Nanobody variants against a TraR/DksA C4-type zinc finger protein

The binder covers a helical surface of a TraR/DksA C4-type zinc finger protein from Gammaproteobacteria. Two stretches of the target chain form this surface, and each mixes hydrophobic side chains with charged and polar ones.

Target sequence: MPFQEYKRRLIQRKMELERQQVSLQQDLSKEHSHDFAEQAQERENDDVLTSLKHHAEAELAEINQALLRMEQGVYAQCTRCGAKINPARLEALPATAFCVNCSH

Starting nanobody: QLQLVESGGGLVQAGGSMRLSCAASGSISGFSMGWHRQAPGKQRELVAAIFFDLPGYDDSVKGRFTISRDNTKNTVYLQMNSLKVEDTAVYYCARSELFSPGKDYWGQGTQVTVSS

Structure prediction before any mutation:
Amino acid sequence: MPFQEYKRRLIQRKMELERQQVSLQQDLSKEHSHDFAEQAQERENDDVLTSLKHHAEAELAEINQALLRMEQGVYAQCTRCGAKINPARLEALPATAFCVNCSH
Amino acid sequence: QLQLVESGGGLVQAGGSMRLSCAASGSISGFSMGWHRQAPGKQRELVAAIFFDLPGYDDSVKGRFTISRDNTKNTVYLQMNSLKVEDTAVYYCARSELFSPGKDYWGQGTQVTVSS
């Protein structure tokens, strides 16, 4: 698959994550109840939202770095060892920075 | 601190066109720039984003809106065509940090009102 299609998929995913980030930040900014029982549930919900936000931020960083590598002409080069990343691996994981040998 | 100032909003009839501008006080080169909108009583939503020369669009505006950037003027544009009443919102420009996603700089917004 040409790099242009991987680029489109990464941009689409980036937009999905950015939209999710805006929604999560708005949800985390809501006022909490003064009732103890409701506060305990709201805190548990906030922990879940914070975890989702962290996962989205991590994936966004991977995508940004993959898009940067595309602009630099080194998209298919493993950042750890320099070997070419297998095209089938890029098809499955367009944001990966590592060949299969370095991914562990 | 980076400041973003949106302009170009106003009143337009359905089916019409409008171009929004976002002037930045500092460099936008190498950053993801985006347009978001917030209609009354709704959550803010990402409408379009551009990273280098790679645009992305929400499905609701695809084919009607075009995001572009001029890095020499530190300005981002949103060309909005075939406007619908549902596009009525305050439109915000944002700059996303490349290595710290989720730490955006926001403008103050410009109102777009589409009348039937």

Residues are numbered sequentially along each chain, not by an antibody scheme. Every structure here, and every gain, loss or lack of change, is computed rather than measured.

Along the first stretch, binder Leu54 of CDR2 rests on target Lys7 and Ile11, and binder Asp58 pairs with target Arg19. The nanobody's framework also takes part: its Leu46 lies against target Met15, Glu18 and Arg19, and its Gln43 hydrogen-bonds to target Ser23 and Asp27. CDR2 and CDR3 both reach the second stretch. Each round tests a mutation on the baseline, the best design so far.

1. D58Q is predicted to be deleterious. Binder Asp58 forms a salt bridge with target Arg19, whereas the glutamine variant has no reliable pose. An amide can hydrogen-bond but has no charge, so the lost attraction to arginine is a likely cause.

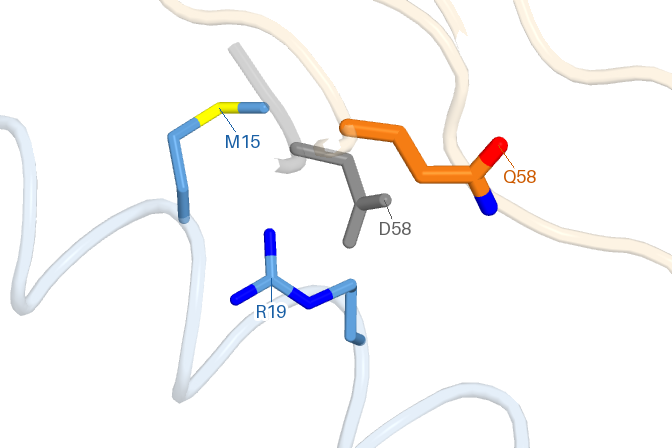
D58Q beside target Met15 and Arg19, with the old side chain in gray, the new one in orange and target residues in blue. These views use one predicted model apiece and draw its polar contacts as dashes; the text goes by what most predictions agree on, which may be fewer bonds.

2. P101R ranks lower than the baseline. Pro101 in CDR3 lies against target Glu57 and Leu60. Arginine might seem a natural partner for that glutamate, but the variant cannot be placed with confidence. Its long side chain may not suit this part of the loop.

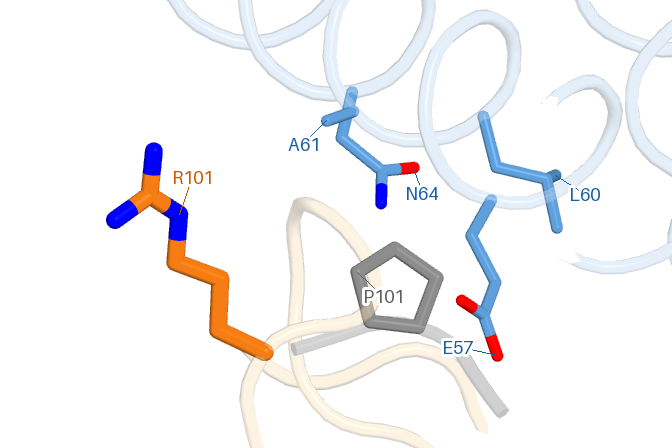
P101R overlaid on the earlier pose, with target Glu57, Leu60, Ala61 and Asn64.

3. With S32Y, the nanobody is predicted to bind worse. Ser32 in CDR1 only grazes target Lys14 and Glu18, and with tyrosine the docking becomes uncertain. Light contact need not mean there is room for an aromatic ring.

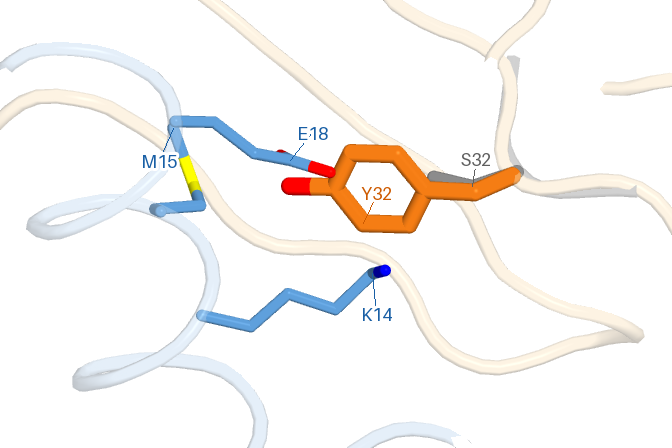
S32Y overlaid on the earlier pose, near target Lys14, Met15 and Glu18.

4. G56I ranks lower. Gly56 in CDR2 makes faint contact with target Ile11 and Met15. Although both are hydrophobic, isoleucine yields no dependable pose. The loop may need glycine's small size or its backbone freedom.

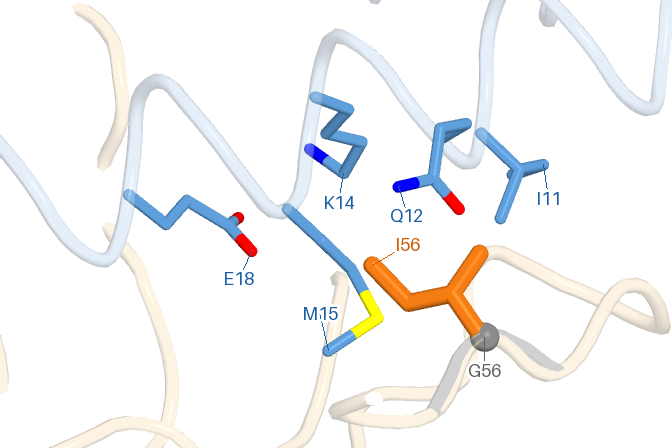
G56I superimposed on the earlier pose, with target Ile11, Gln12, Lys14, Met15 and Glu18.

5. D58E is predicted to weaken binding. Glutamate keeps the charge that binder Asp58 offers target Arg19, yet no convincing complex results. Together with D58Q, this suggests that reach matters, since both replacements are a carbon longer, and that charge alone is not enough.

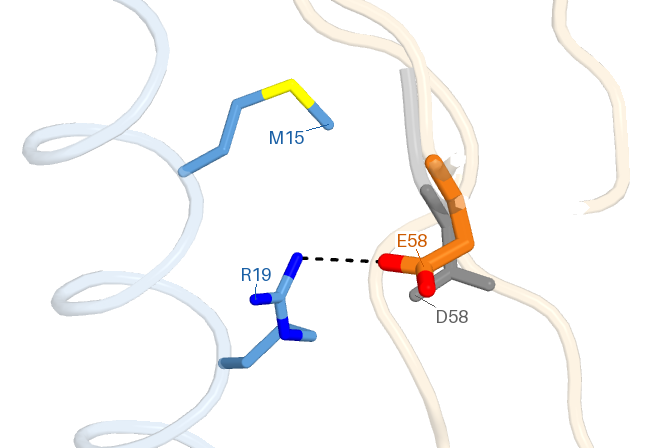
D58E next to target Met15 and Arg19.

6. P101N is predicted to be deleterious. The proline's packing against target Glu57 and Leu60 gives way to an uncertain pose. Asparagine is much shorter than arginine, so length alone is an unlikely explanation; polar side chains may sit poorly here.

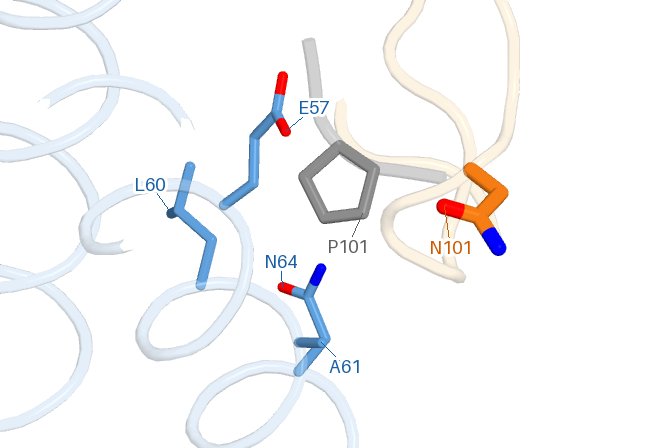
P101N overlaid on the earlier pose, with target Glu57, Leu60, Ala61 and Asn64.

7. K103Y is predicted to be beneficial, and the variant replaces the starting design as the baseline. Lys103 in CDR3 has no consistent partner, while tyrosine hydrogen-bonds to target Glu18. A rigid ring plausibly positions its polar tip better than a flexible lysine does. Elsewhere, binder Asp58 and Phe99 gain packing against target Arg19 and Leu68, respectively, and binder Leu98 loses a backbone hydrogen bond to target Asn64.

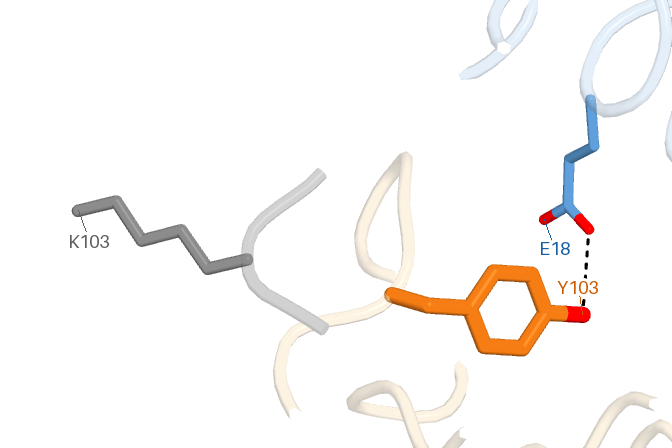
K103Y and target Glu18, with the old binder laid onto the new pose.

8. G56I, now alongside Tyr103, ranks far lower than the baseline. Binder Gly56 still brushes target Ile11 and Met15, and isoleucine again leaves the complex poorly defined. The added bond in CDR3 apparently does not offset a branched side chain here.

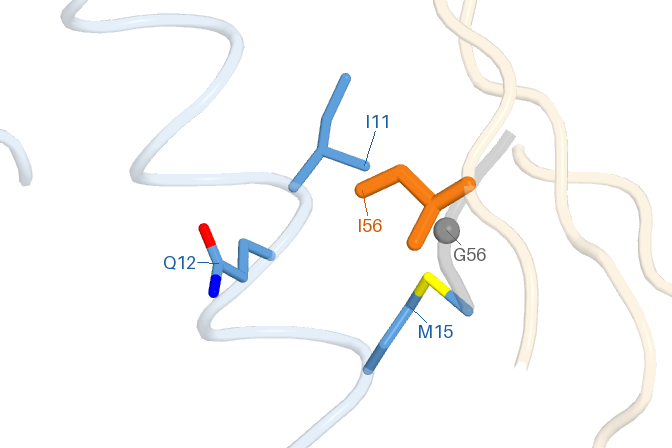
G56I with target Ile11, Gln12 and Met15.

9. With A49M, the design is predicted to bind far better, and the mutation is carried forward. Ala49 in CDR2 scarcely reaches target Met15, whereas methionine nestles against target Ile11, Lys14 and Met15. Its flexible, nonpolar chain probably fills space that alanine leaves empty, with the lysine's hydrocarbon stem serving as part of the hydrophobic surface. Binder Ser32 also gains a hydrogen bond to target Glu18, and binder Glu45 comes to rest on target Arg19.

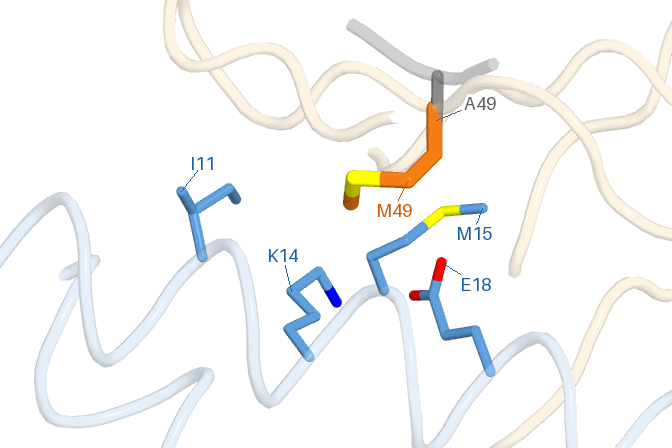
A49M among target Ile11, Lys14, Met15 and Glu18.

10. F51R is predicted to be strongly deleterious. In this baseline, Phe51 of CDR2 sits against target Lys14, Asn64 and Leu67. The arginine variant has no trustworthy pose, perhaps because it brings a positive charge close to that lysine and gives up the ring's packing.

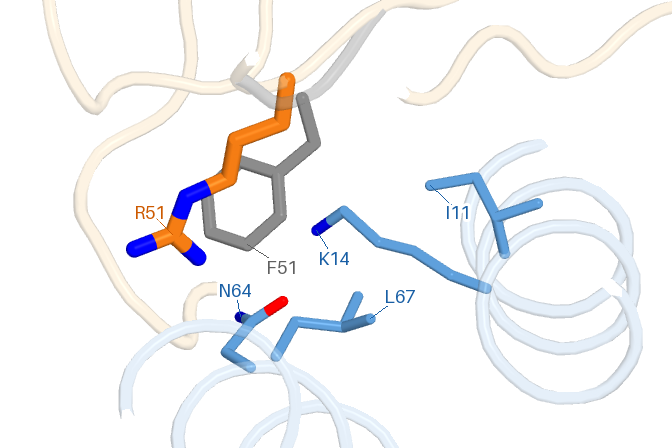
F51R overlaid on the earlier pose, with target Ile11, Lys14, Asn64 and Leu67.

11. L54I ranks lower. Both isomers in CDR2 contact target Lys7 and Ile11, and binder Phe51 even gains packing against target Ile11. The contacts do not explain the drop, though branching nearer the backbone may suit the loop less well.

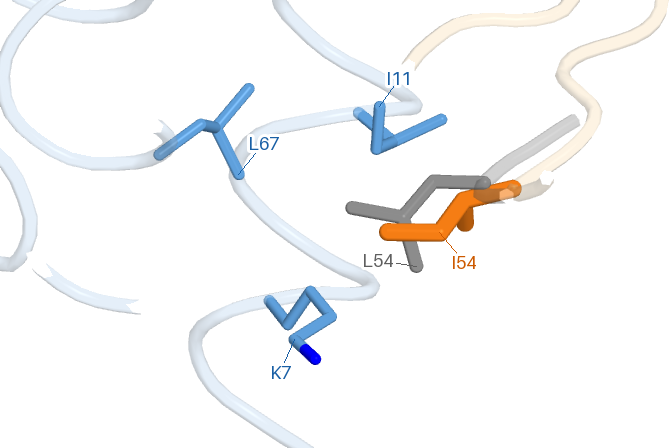
L54I beside target Lys7, Ile11 and Leu67.

12. P101G is predicted to be neutral, so proline stays. Binder Pro101 now leans on target Glu57, while glycine only skims target Glu18, Gln21 and Leu60. In possible compensation, binder Ser100 gains a backbone hydrogen bond to target Gln21, and binder Phe51 meets target Ile11. Removing this side chain seems easier than installing arginine or asparagine, although those rounds use an earlier baseline.

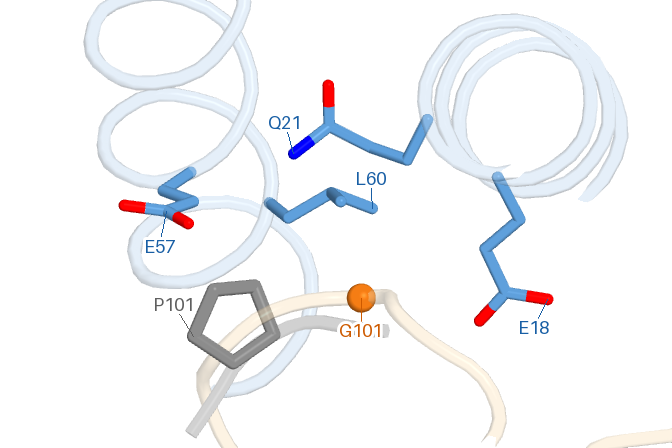
P101G with target Glu18, Gln21, Glu57 and Leu60.

13. Y57H leaves the ranking about the same and is not kept. Tyr57 in CDR2 has marginal contact with target Gln12 and Met15, and histidine retains only a light touch on that methionine. Neither ring appears to contribute much to the interface.

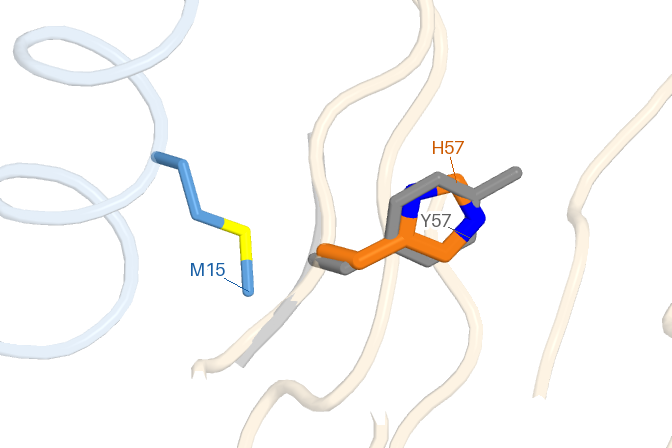
Y57H near target Met15.

14. The P55K variant is predicted to bind worse. Either residue at this CDR2 position only grazes target Ile11. Further away, binder Leu98 gains packing against target Asn64, while binder Glu45 loses its packing against target Arg19. The cost may be indirect, with proline helping to shape the loop.

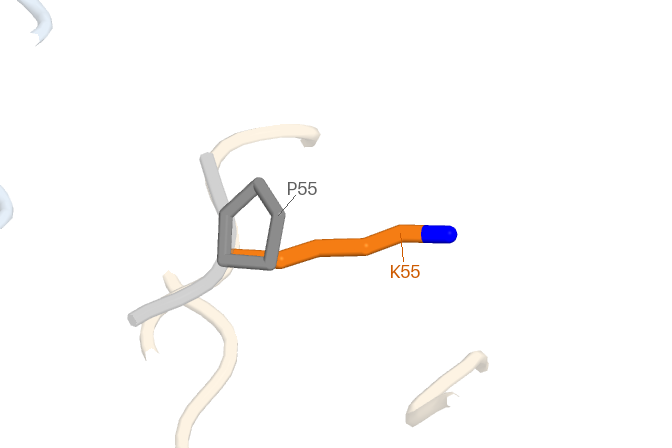
P55K, with no target residue close enough to be drawn.

15. M49R ranks far lower. Binder Met49 fits against target Ile11, Lys14 and Met15, and with arginine no clear binding mode emerges. Both side chains are long, so the benefit over alanine probably depends on nonpolar character as well as reach. A positive charge is a poor match for a hydrophobic patch beside a lysine.

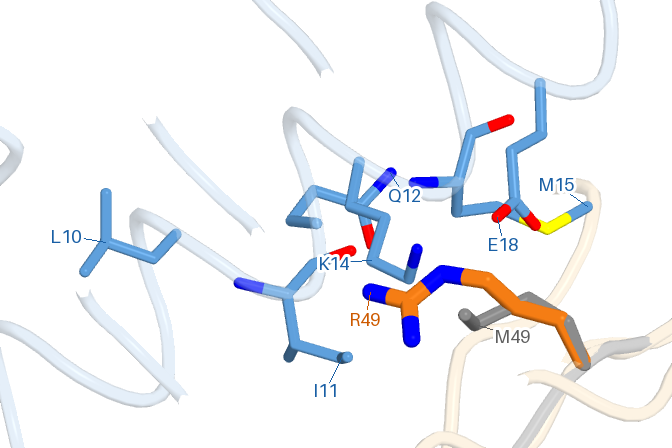
M49R superimposed on the earlier pose, with target residues including Ile11, Lys14 and Met15.

16. F52I is predicted to be neutral, and the baseline keeps phenylalanine. Phe52 in CDR2 lies on target Leu68 and Glu71, while isoleucine retains only the glutamate contact. The ring's contact with the leucine seems dispensable in this setting.

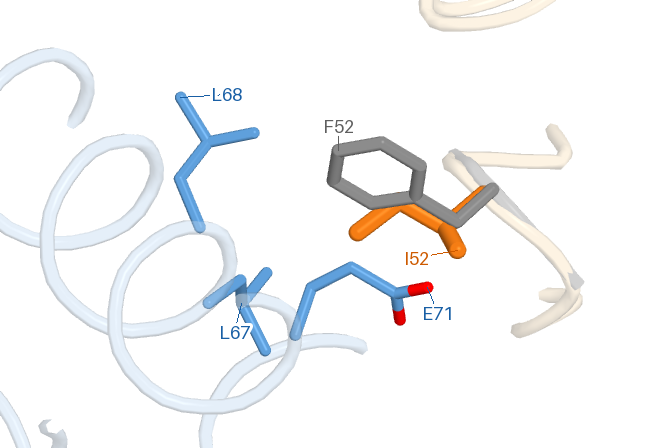
F52I beside target Leu67, Leu68 and Glu71.

17. F51T ranks higher and joins the baseline. The ring's packing against target Lys14, Asn64 and Leu67 is exchanged for a hydrogen bond to that lysine. Binder Ser32 also switches its hydrogen bond from target Glu18 to Lys14, so small hydroxyl-bearing residues appear to suit the lysine's charged tip. Binder Phe52 and Leu98 gain packing against target Leu67 and Asn64, respectively, although binder Glu45 no longer rests on target Arg19.

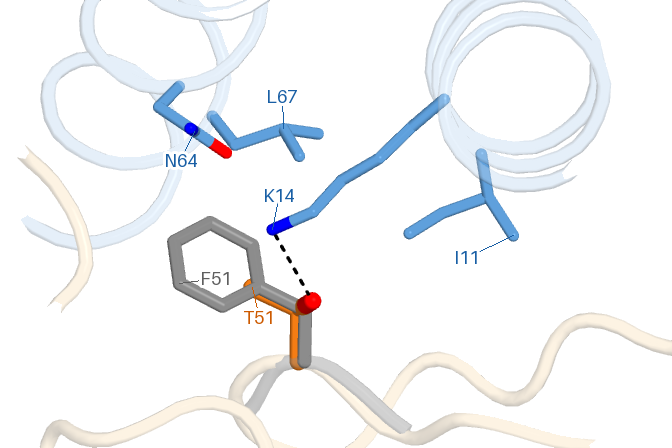
F51T with target Ile11, Lys14, Asn64 and Leu67.

18. With T51V, the nanobody is predicted to bind far worse, so threonine stays. Valine lies against target Ile11 and Lys14, but the lysine loses its hydrogen bonds to binder positions 51 and 32. New packing of binder Leu98 on target Leu68 does not compensate. Valine has nearly threonine's shape, with a methyl in place of the hydroxyl, so the comparison points to the hydroxyl as the source of threonine's advantage.

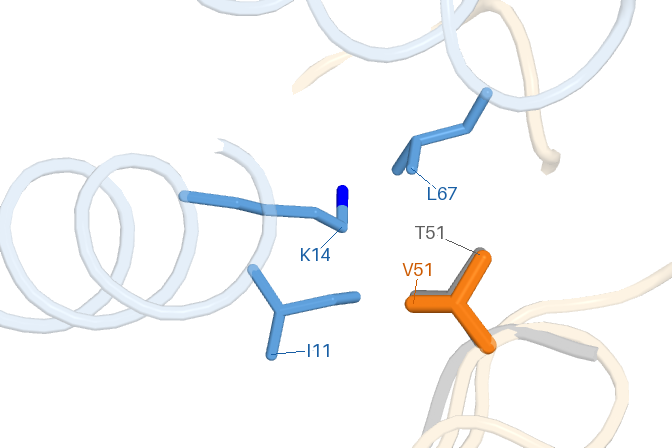
T51V beside target Ile11, Lys14 and Leu67.

The best design overall comes from round 17 and carries K103Y, A49M and F51T. It ranks far higher than the start, and its interface is predicted with confidence.

Final sequence: QLQLVESGGGLVQAGGSMRLSCAASGSISGFSMGWHRQAPGKQRELVAMITFDLPGYDDSVKGRFTISRDNTKNTVYLQMNSLKVEDTAVYYCARSELFSPGYDYWGQGTQVTVSS

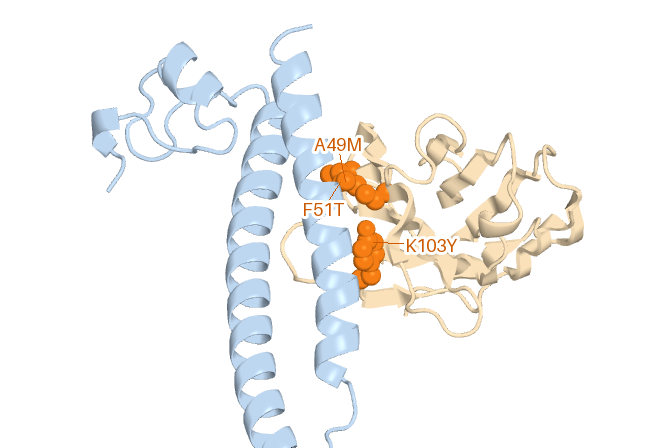
The whole final complex, with the target in pale blue, the binder in pale orange and side chains that differ from the start as orange spheres.

The predictions favor a binder that matches both the nonpolar patch and the charged side chains of the first helical stretch. A long, nonpolar methionine at binder position 49 covers target Ile11, Lys14 and Met15. Around it, the binder's small hydroxyl residues Thr51 and Ser32 bond to target Lys14, its Tyr103 reaches target Glu18, and its short, acidic Asp58 pairs with target Arg19. Leucine is preferred to isoleucine at binder position 54.

Binder framework residues Gln43 to Leu46 extend the final interface, including a salt bridge from Glu45 to target Arg19, while binder Leu98 and Phe99 cover the area around target Asn64. These positions are not varied, so their preferences remain untested. The binder tolerates isoleucine at 52, histidine at 57 and glycine at 101, without predicted gain.

The predictions argue against arginine at binder positions 49 and 51, removal of the Thr51 hydroxyl, and longer replacements for Asp58. They also disfavor bulk at Ser32 or Gly56, lysine in place of Pro55, and arginine or asparagine in place of Pro101.